Q: Which surface of the target does the binder cover?

A: The target is a low molecular weight protein-tyrosine-phosphatase from Vibrio. The antibody Fv lies across two short helical stretches, one rich in acidic residues, and the neighbouring loops. Every structure and outcome here is a prediction, with no binding measurements behind it.

Q: Here is the target: MRKSVLVICTGNICRSPYAESKLKQLLPGSIIESAGLATKVSRLQGKPANSVAIKTAEENDVDISQHKANQLTDELVDKYNIILVMEQDQMDEIIDRFPAAKHKTFLFGQWINVNCIDDPYRQGKHVFRYVFSTINKAAEEWAKKLALF

And the starting Fv: VH: DVQLQESGPSLVKPSQTLSLTCSVTGDSKNGKKWSWIRKFPGNRLEYMGYVNYSGFAEYNPSLKSRISITRDTSKNQYYLDLNSVTTEDTATYYCANGRGDYWGQGTLVTVSA VL: DIVLTQSPATLSVTPGNSVSLSCRASQSVDNILHWYQQKSHESPRLLIKYATKLTSGIPSRFSGSGSGTDFTLSINSVETEDFGMYFCQQRTIVSATFGGGTKLEIK

Backbone model:
Amino acid sequence: MRKSVLVICTGNICRSPYAESKLKQLLPGSIIESAGLATKVSRLQGKPANSVAIKTAEENDVDISQHKANQLTDELVDKYNIILVMEQDQMDEIIDRFPAAKHKTFLFGQWINVNCIDDPYRQGKHVFRYVFSTINKAAEEWAKKLALF
Amino acid sequence: DVQLQESGPSLVKPSQTLSLTCSVTGDSKNGKKWSWIRKFPGNRLEYMGYVNYSGFAEYNPSLKSRISITRDTSKNQYYLDLNSVTTEDTATYYCANGRGDYWGQGTLVTVSA
Amino acid sequence: DIVLTQSPATLSVTPGNSVSLSCRASQSVDNILHWYQQKSHESPRLLIKYATKLTSGIPSRFSGSGSGTDFTLSINSVETEDFGMYFCQQRTIVSATFGGGTKLEIK
Repeated sequence: MRKSVLVICTGNICRSPYAESKLKQLLPGSIIESAGLATKVSRLQGKPANSVAIKTAEENDVDISQHKANQLTDELVDKYNIILVMEQDQMDEIIDRFPAAKHKTFLFGQWINVNCIDDPYRQGKHVFRYVFSTINKAAEEWAKKLALF
Repeated sequence: DVQLQESGPSLVKPSQTLSLTCSVTGDSKNGKKWSWIRKFPGNRLEYMGYVNYSGFAEYNPSLKSRISITRDTSKNQYYLDLNSVTTEDTATYYCANGRGDYWGQGTLVTVSA
Repeated sequence: DIVLTQSPATLSVTPGNSVSLSCRASQSVDNILHWYQQKSHESPRLLIKYATKLTSGIPSRFSGSGSGTDFTLSINSVETEDFGMYFCQQRTIVSATFGGGTKLEIK
């Protein structure tokens, strides 16, 4: 069965676009998308990824320049077999808003013992590099786990 | 259950720094955000800002020049410093988690000469 | 900034009657709107999450509705313990704001 993965962060402009693209590199036969918990209310719907995120992704040979931020909806939650979130508070929010998704929602960093992949937004380029390095390690472990499903 | 309690002075003079501590006990996980909120006389609530697990903080723009929110993970404590206070900073100060599920009891701080 | 306007500022009600409290946002907050209750001498208590989701432990006489800019908190058959302040709150990536509150008092 082909795996389908939805990667979630708050705005869908920094963490989840990078994680989506990284997982696509590691799992080329899988359906992988990303969305944000608060994209619409933050006036980010349809906007490209953050400019520092794009540059930092390029440093890792990942292209997110075509990304358009998208709001998480009930339809998206239902469409994907696995939902990956960056933080415990986001996990709790998914359970509150979409309780049927509890059984398929996991922390992105769980296989590397990272409970929170922090939002690098507004924190400077060095934070972006650290966060994306963490996402690289977590994505590699997820690719291994998803190959076993 | 998570429990929060504010502590600090109840009276601060104008131009001084208001410093409060939020002590968190009970079952909590890494990766949570912790916020400060205040209630003015007249029952208006103001969100002041938060600090996350890694120590990054964001603040209400109206306070950004005067506010600092920090943490000590070894003590499970979160701190508010508000510089250069005036009588308009008289309020009941609360700490809460980022989702708003848990609130401290609040501490009244009066700014008076 | 997103401004939340609550009305009425004060609502007097006889216990047993039902009421509705209004919160209007200056721009759409989708469904990311929360309701709090604050009784005298108590901390705020989260009642409703995401416009309609009742918090665990909150009596079923409380309900929320609305999306976008217009939101309502309803209390079916008000009890004496329900008197106090009610606040709406929105949260985005860059801001969190509260409404001015509605005082629910005995008629």

How are residues named?

A: Numbering runs sequentially along each chain, not by an antibody scheme. Binder residues carry VH or VL; the others are the target's. Each round modifies the best design so far.

Q: What happens with VH K29→S / VL T92→L?

A: VH K29 in CDR-H1 rests against Q88, and VL T92 in CDR-L3 against V41. The variant ranks far worse, with no reliable binding arrangement. Serine may be too short to reach Q88, or leucine too bulky beside V41.

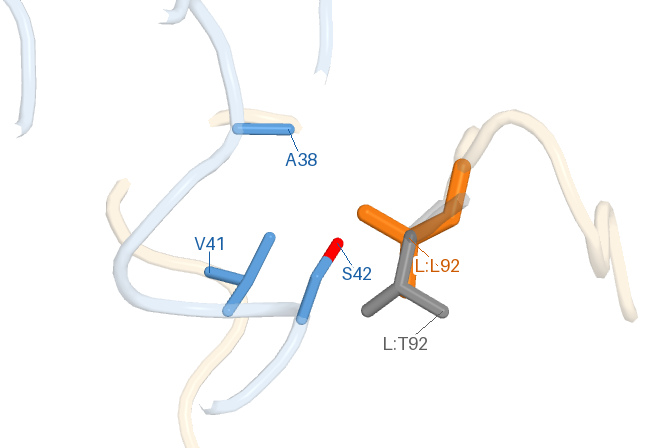
VL T92→L beside A38, V41 and S42, with the old side chain gray, the new one orange and target residues blue. The close-ups each come from a single predicted structure, whose polar contacts are dashed; the text goes by what most predictions agree on, which may be fewer bonds.

Q: And VH F56→Y / VL V94→F?

A: VH F56 in CDR-H2 lies against Q123, while VL V94 in CDR-L3 only grazes R122. This pair is predicted to strengthen binding and is carried forward. The tyrosine keeps Q123, and the phenylalanine reaches S42, Y121 and R122. Broader packing may help, though neither replacement is tested alone.

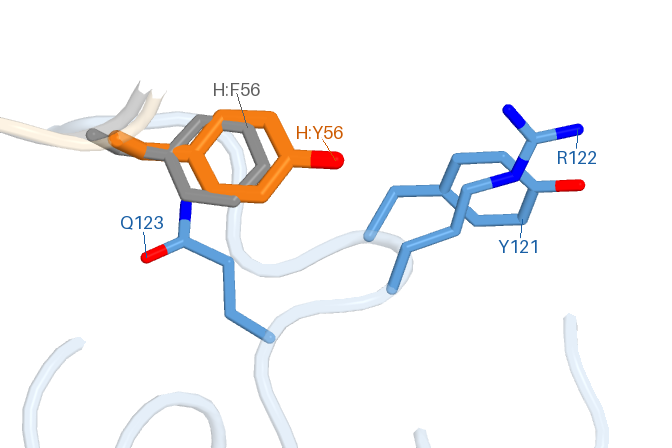
VH F56→Y with Y121, R122 and Q123.

Q: What about VH R99→L / VL I93→F?

A: VH R99 in CDR-H3 contacts D89 and D92 and forms a salt bridge with D96. VL I93 sits against T10 and S42, with a backbone hydrogen bond to S42. The result is a much poorer predicted binder. The phenylalanine keeps that bond and touches T10, G11, I13 and Y121, but the leucine finds no stable partner. Removing a positive charge from this acidic patch is probably costly.

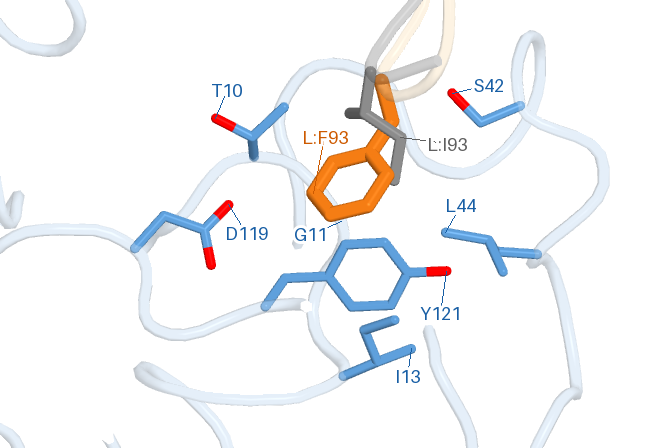
VL I93→F among T10, G11, I13, S42 and Y121.

Q: How does VH S54→R / VL Y50→R / VL F94→V fare?

A: VH S54 hydrogen-bonds to D118. VL Y50 in CDR-L2 hydrogen-bonds to E93 and lies across E93, D96 and R97, while VL F94 covers S42, Y121 and R122. The design is far inferior by the score, and its placement is uncertain. Arginines might seem suited to acidic neighbours, but they may crowd these sites or repel R97, and two packing rings are gone.

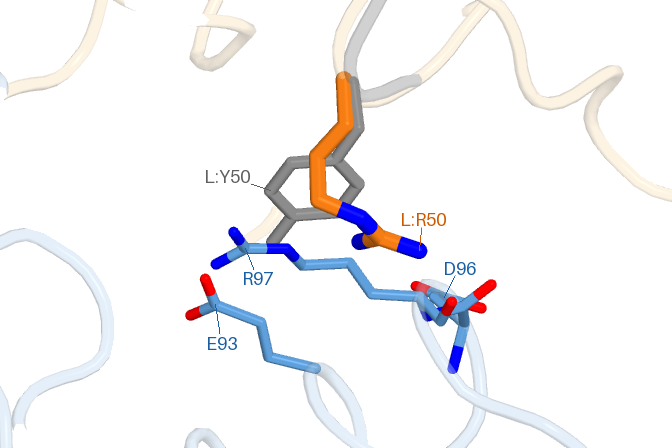
VL Y50→R near E93, D96 and R97, with the variant laid onto the earlier design's pose.

Q: Next is VH N52→S / VL I32→L / VL T92→V.

A: VH N52 brushes D118 and Q123. VL I32 in CDR-L1 fits against A38 and V41, and VL T92 against V41. Together these are predicted to diminish binding. The serine gains a hydrogen bond to D118 and the valine keeps V41, but the leucine makes only faint contact. The hydrogen bonds from VL Y50 to E93 and VL I93 to S42 disappear, suggesting that VL sits less snugly.

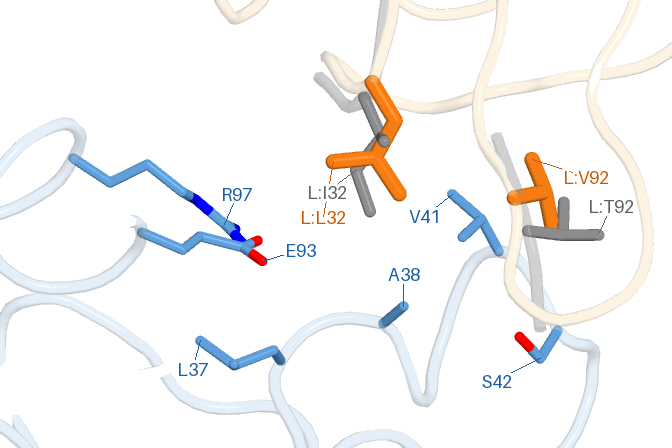
VL I32→L / VL T92→V around A38, V41, S42, E93 and R97.

Q: What does VL Y50→D / VL F94→V do?

A: VL Y50 spans E93, D96 and R97, and VL F94 spans S42, Y121 and R122. The pair is predicted to weaken binding greatly, leaving no dependable model of the complex. Besides the lost rings, aspartate would put negative charge beside E93 and D96, where repulsion is likely.

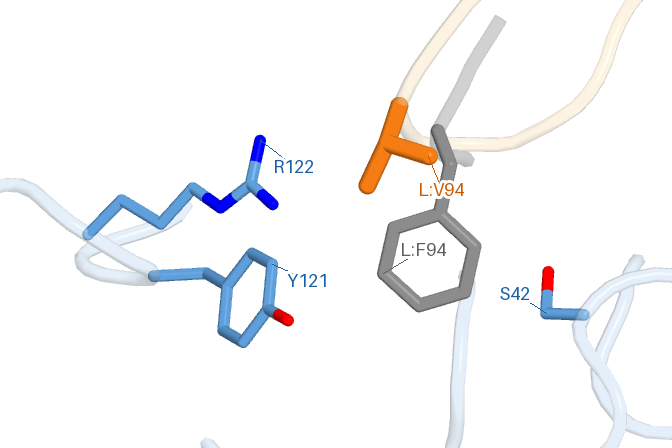
VL F94→V with S42, Y121 and R122.

Q: And VH G31→Q / VH K32→R / VL V29→T?

A: In CDR-H1, VH G31 skims Q88, D89 and C116, and VH K32 now only grazes D89 and D92. VL V29 rests on V41. This variant is superior by the score and becomes the best design so far. The arginine lies against C116 and forms a salt bridge with D118, while the glutamine and threonine make slight contact. VL D30 gains K40, although VH S54 loses D118. Arginine's reach and broad charged tip plausibly contribute, but the gain belongs to the set.

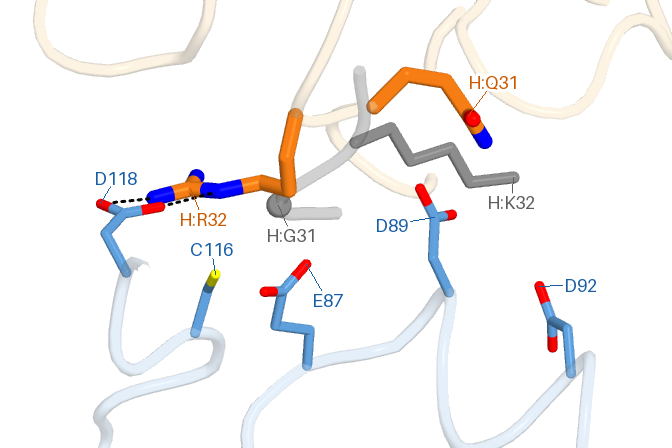
VH K32→R / VH G31→Q near D89, D92, C116 and D118.

Q: How about VL I32→L / VL Y50→F?

A: VL I32 contacts A38 and V41, and the hydroxyl of VL Y50 bonds to E93. The combination ranks worse. The leucine keeps both partners and adds R97, and the phenylalanine still covers E93, D96 and R97. It cannot donate the hydrogen bond, however, which may explain part of the decline.

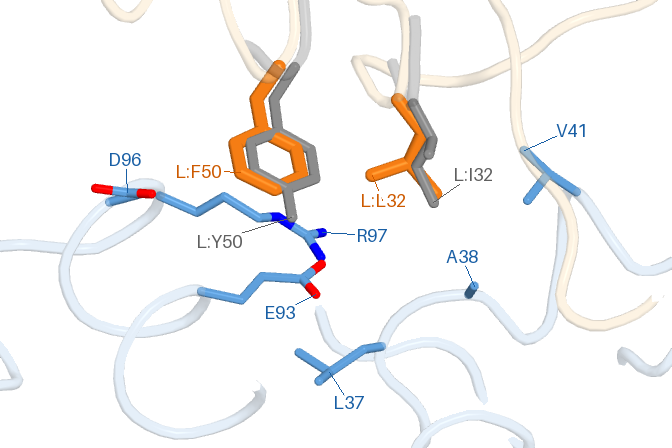
VL I32→L / VL Y50→F with A38, V41, E93, D96 and R97.

Q: What follows from VL D30→S / VL Y50→W / VL I93→L?

A: VL D30 touches K40, VL Y50 bonds to E93, and VL I93 nestles against T10, S42 and L44. Predicted binding weakens sharply. The serine has only glancing contacts, and the tryptophan packs without bonding to E93. The leucine keeps T10 and the backbone bond but no longer packs against S42 or L44. Several small losses probably add up.

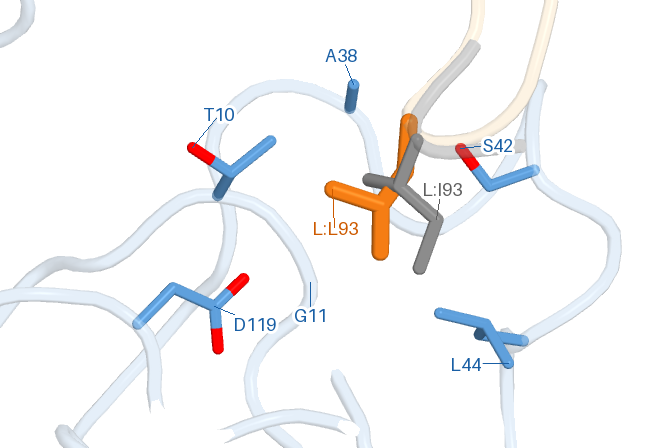
VL I93→L beside T10, S42 and L44.

Q: Consider VH Y53→R / VL I32→L / VL F94→Y.

A: VH Y53 in CDR-H2 leans on D118, VL I32 on A38 and V41, and VL F94 on S42 and Y121. This round ranks much worse and yields no trustworthy pose. The new arginine could compete with VH R32 for D118, but there are no contacts to judge from.

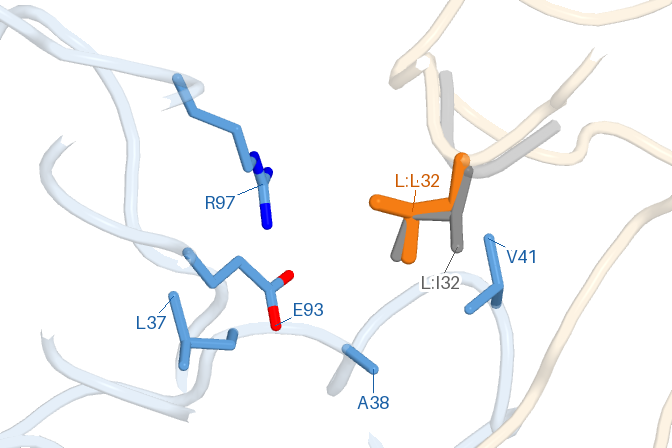
VL I32→L near L37, A38 and V41.

Q: What of VL Y50→L / VL R91→K / VL I93→L?

A: VL Y50 covers E93, D96 and R97, VL R91 in CDR-L3 brushes V41, and VL I93 meets T10, S42 and L44. The variant is a poorer predicted binder. VL L50 retains only R97, and VL L93 again loses packing against S42 and L44. The lysine remains marginal, so the leucines seem the likelier cause.

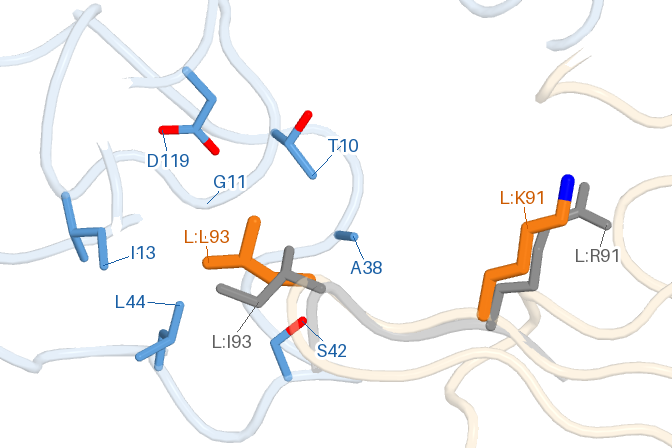
VL I93→L / VL R91→K with T10, A38, S42 and L44.

Q: And VH Q31→A / VL F94→N?

A: VH Q31 just reaches D89, and VL F94 lies on S42 and Y121. The design is about level by the score, so it is not carried forward. The asparagine only skims Y121 and R122, while the alanine takes over C116 from VH R32, which adds a salt bridge to D89. Either these effects offset each other or the ring matters less than its contacts suggest.

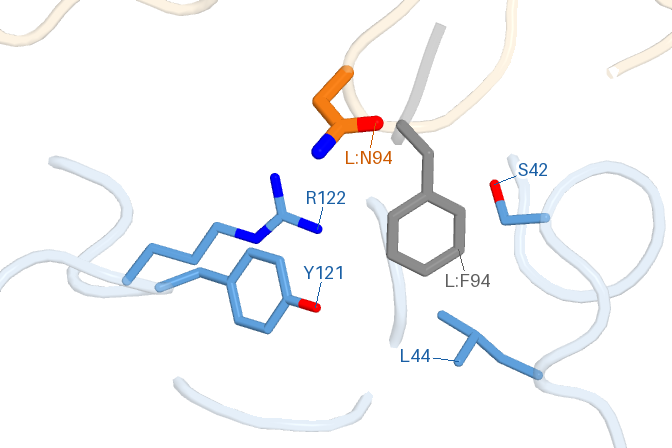
VL F94→N beside S42, L44, Y121 and R122.

Q: What happens with VH Y56→F / VL I32→S?

A: VH Y56 rests on R122 and Q123, and VL I32 on A38 and V41. The pair is predicted to diminish binding substantially. The phenylalanine keeps both partners, whereas the serine holds only V41. A small polar side chain probably covers this hydrophobic spot poorly, although the missing tyrosine hydroxyl may also matter.

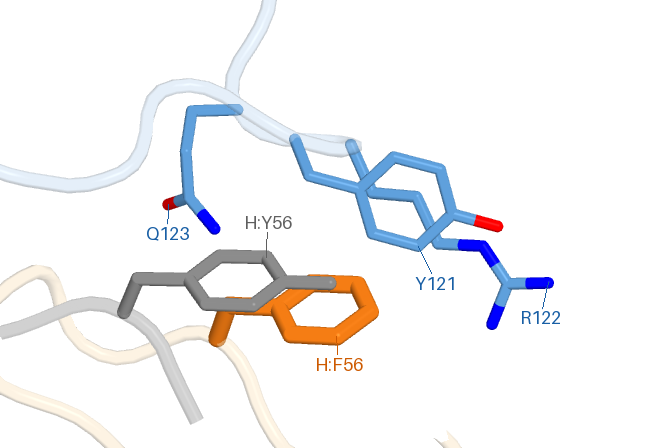
VH Y56→F with Y121, R122 and Q123.

Q: How does VH Y53→F / VL R91→K do?

A: VH Y53 lies against D118, and VL R91 hardly contacts V41. The result is a better predicted binder and becomes the best design so far. Both new residues behave like the old ones, so their own contacts do not explain it. Elsewhere VH N30 gains Q88, and VH S54 touches Q123 and hydrogen-bonds to the D119 backbone, while VH E58 loses its salt bridge with R122. The VH loops may settle more favorably.

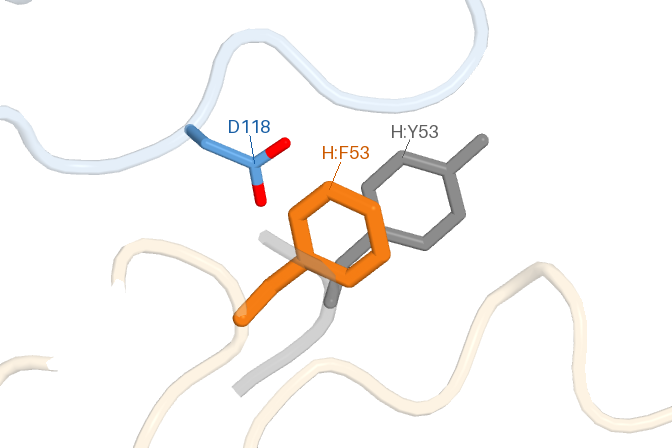
VH Y53→F beside D118.

Q: What about VL D30→S / VL I93→A?

A: VL D30 contacts K40, and VL I93 sits against T10 and S42. This design is inferior by the score. The serine only grazes its neighbours, and the alanine keeps the backbone bond to S42 but none of the packing. VL I32 also loses V41. The likely costs are an underfilled site and the loss of a negative charge near K40.

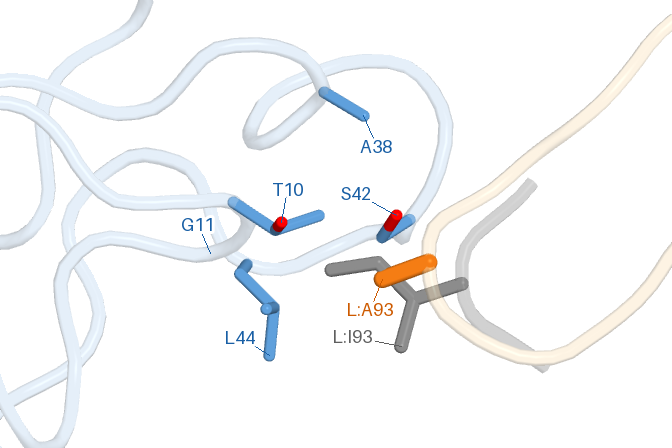
VL I93→A near T10, S42 and L44.

Q: And VL S28→L / VL Q90→F / VL T92→I?

A: VL S28 in CDR-L1 and VL Q90 in CDR-L3 both brush V41, while VL T92 contacts V41 and S42. The set ranks far worse. The leucine stays peripheral, the phenylalanine presses on V41, and the isoleucine keeps V41 but loses S42. VH loses its Q88 contact and D119 bond, though it gains bonds to R122 and Q123. Extra bulk around V41 may shift the whole Fv.

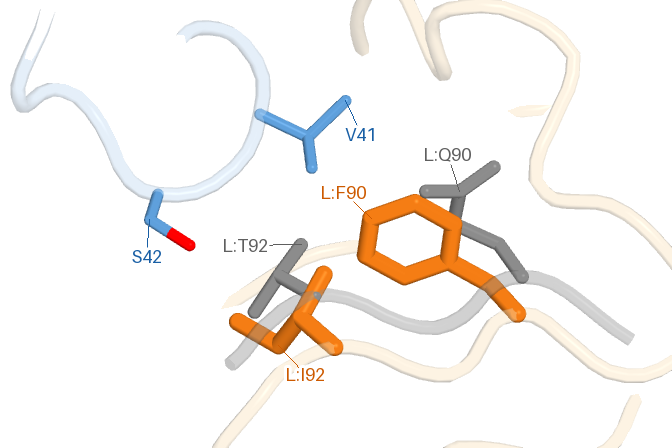
VL T92→I / VL Q90→F with V41 and S42.

Q: What comes of VL I32→F / VL Y50→S?

A: VL I32 fits against A38 and V41, and VL Y50 bonds to E93 while covering D96 and R97. The pair is predicted to weaken binding severely, with no clear docking position. Phenylalanine may overfill the first site, and serine is probably too short for the second.

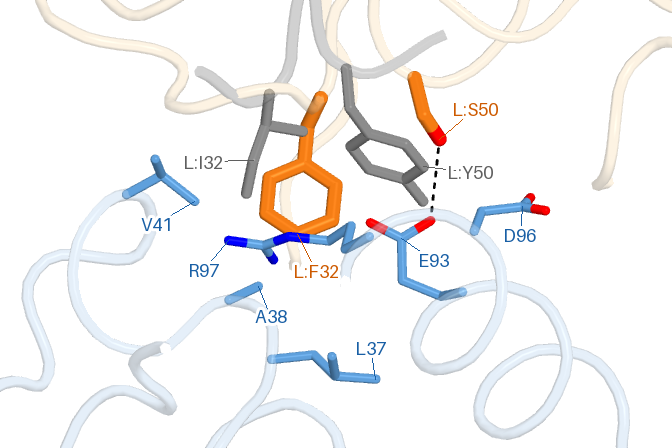
VL I32→F / VL Y50→S around A38, V41, E93, D96 and R97.

Q: Which design is best overall?

A: The one from round 14, which ranks far better than the start and has a confidently predicted interface. It carries VH G31→Q / VH K32→R / VH Y53→F / VH F56→Y / VL V29→T / VL R91→K / VL V94→F.

Its sequence is: VH: DVQLQESGPSLVKPSQTLSLTCSVTGDSKNQRKWSWIRKFPGNRLEYMGYVNFSGYAEYNPSLKSRISITRDTSKNQYYLDLNSVTTEDTATYYCANGRGDYWGQGTLVTVSA VL: DIVLTQSPATLSVTPGNSVSLSCRASQSTDNILHWYQQKSHESPRLLIKYATKLTSGIPSRFSGSGSGTDFTLSINSVETEDFGMYFCQQKTIFSATFGGGTKLEIK

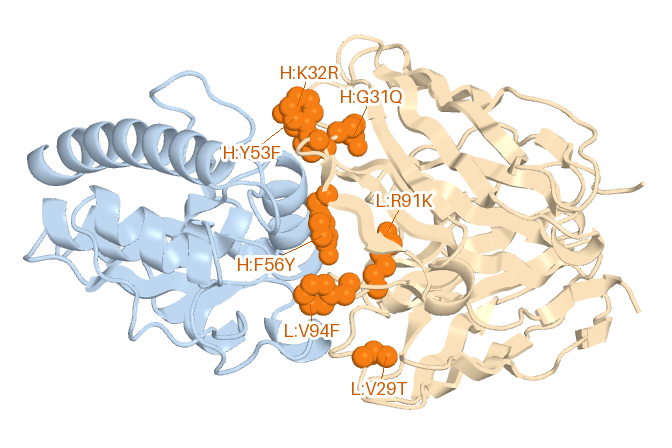
The whole final complex, with the target pale blue, the binder pale orange and side chains that differ from the start as orange spheres.

Q: So what does this target want from a binder?

A: The predictions favor positive charge facing its acidic residues: VH R99 and framework VL K49 at D96, and VH R32 at D118. They favor tyrosine at VL 50, which both packs on the acidic helix and bonds to E93. Around T10 and A38 to S42, they favor the beta-branched VL I32, VL T92 and VL I93, with VL D30 beside K40. Aromatic VH F53 and VH Y56 suit the loop from D118 to Q123; the case for VL F94 is weaker.

They disfavor added bulk around V41, shrinking or reshaping the two isoleucines, removing the charge at VH 99, and replacing VL Y50, even with another aromatic. Because replacements always came in groups, each of these preferences is an inference.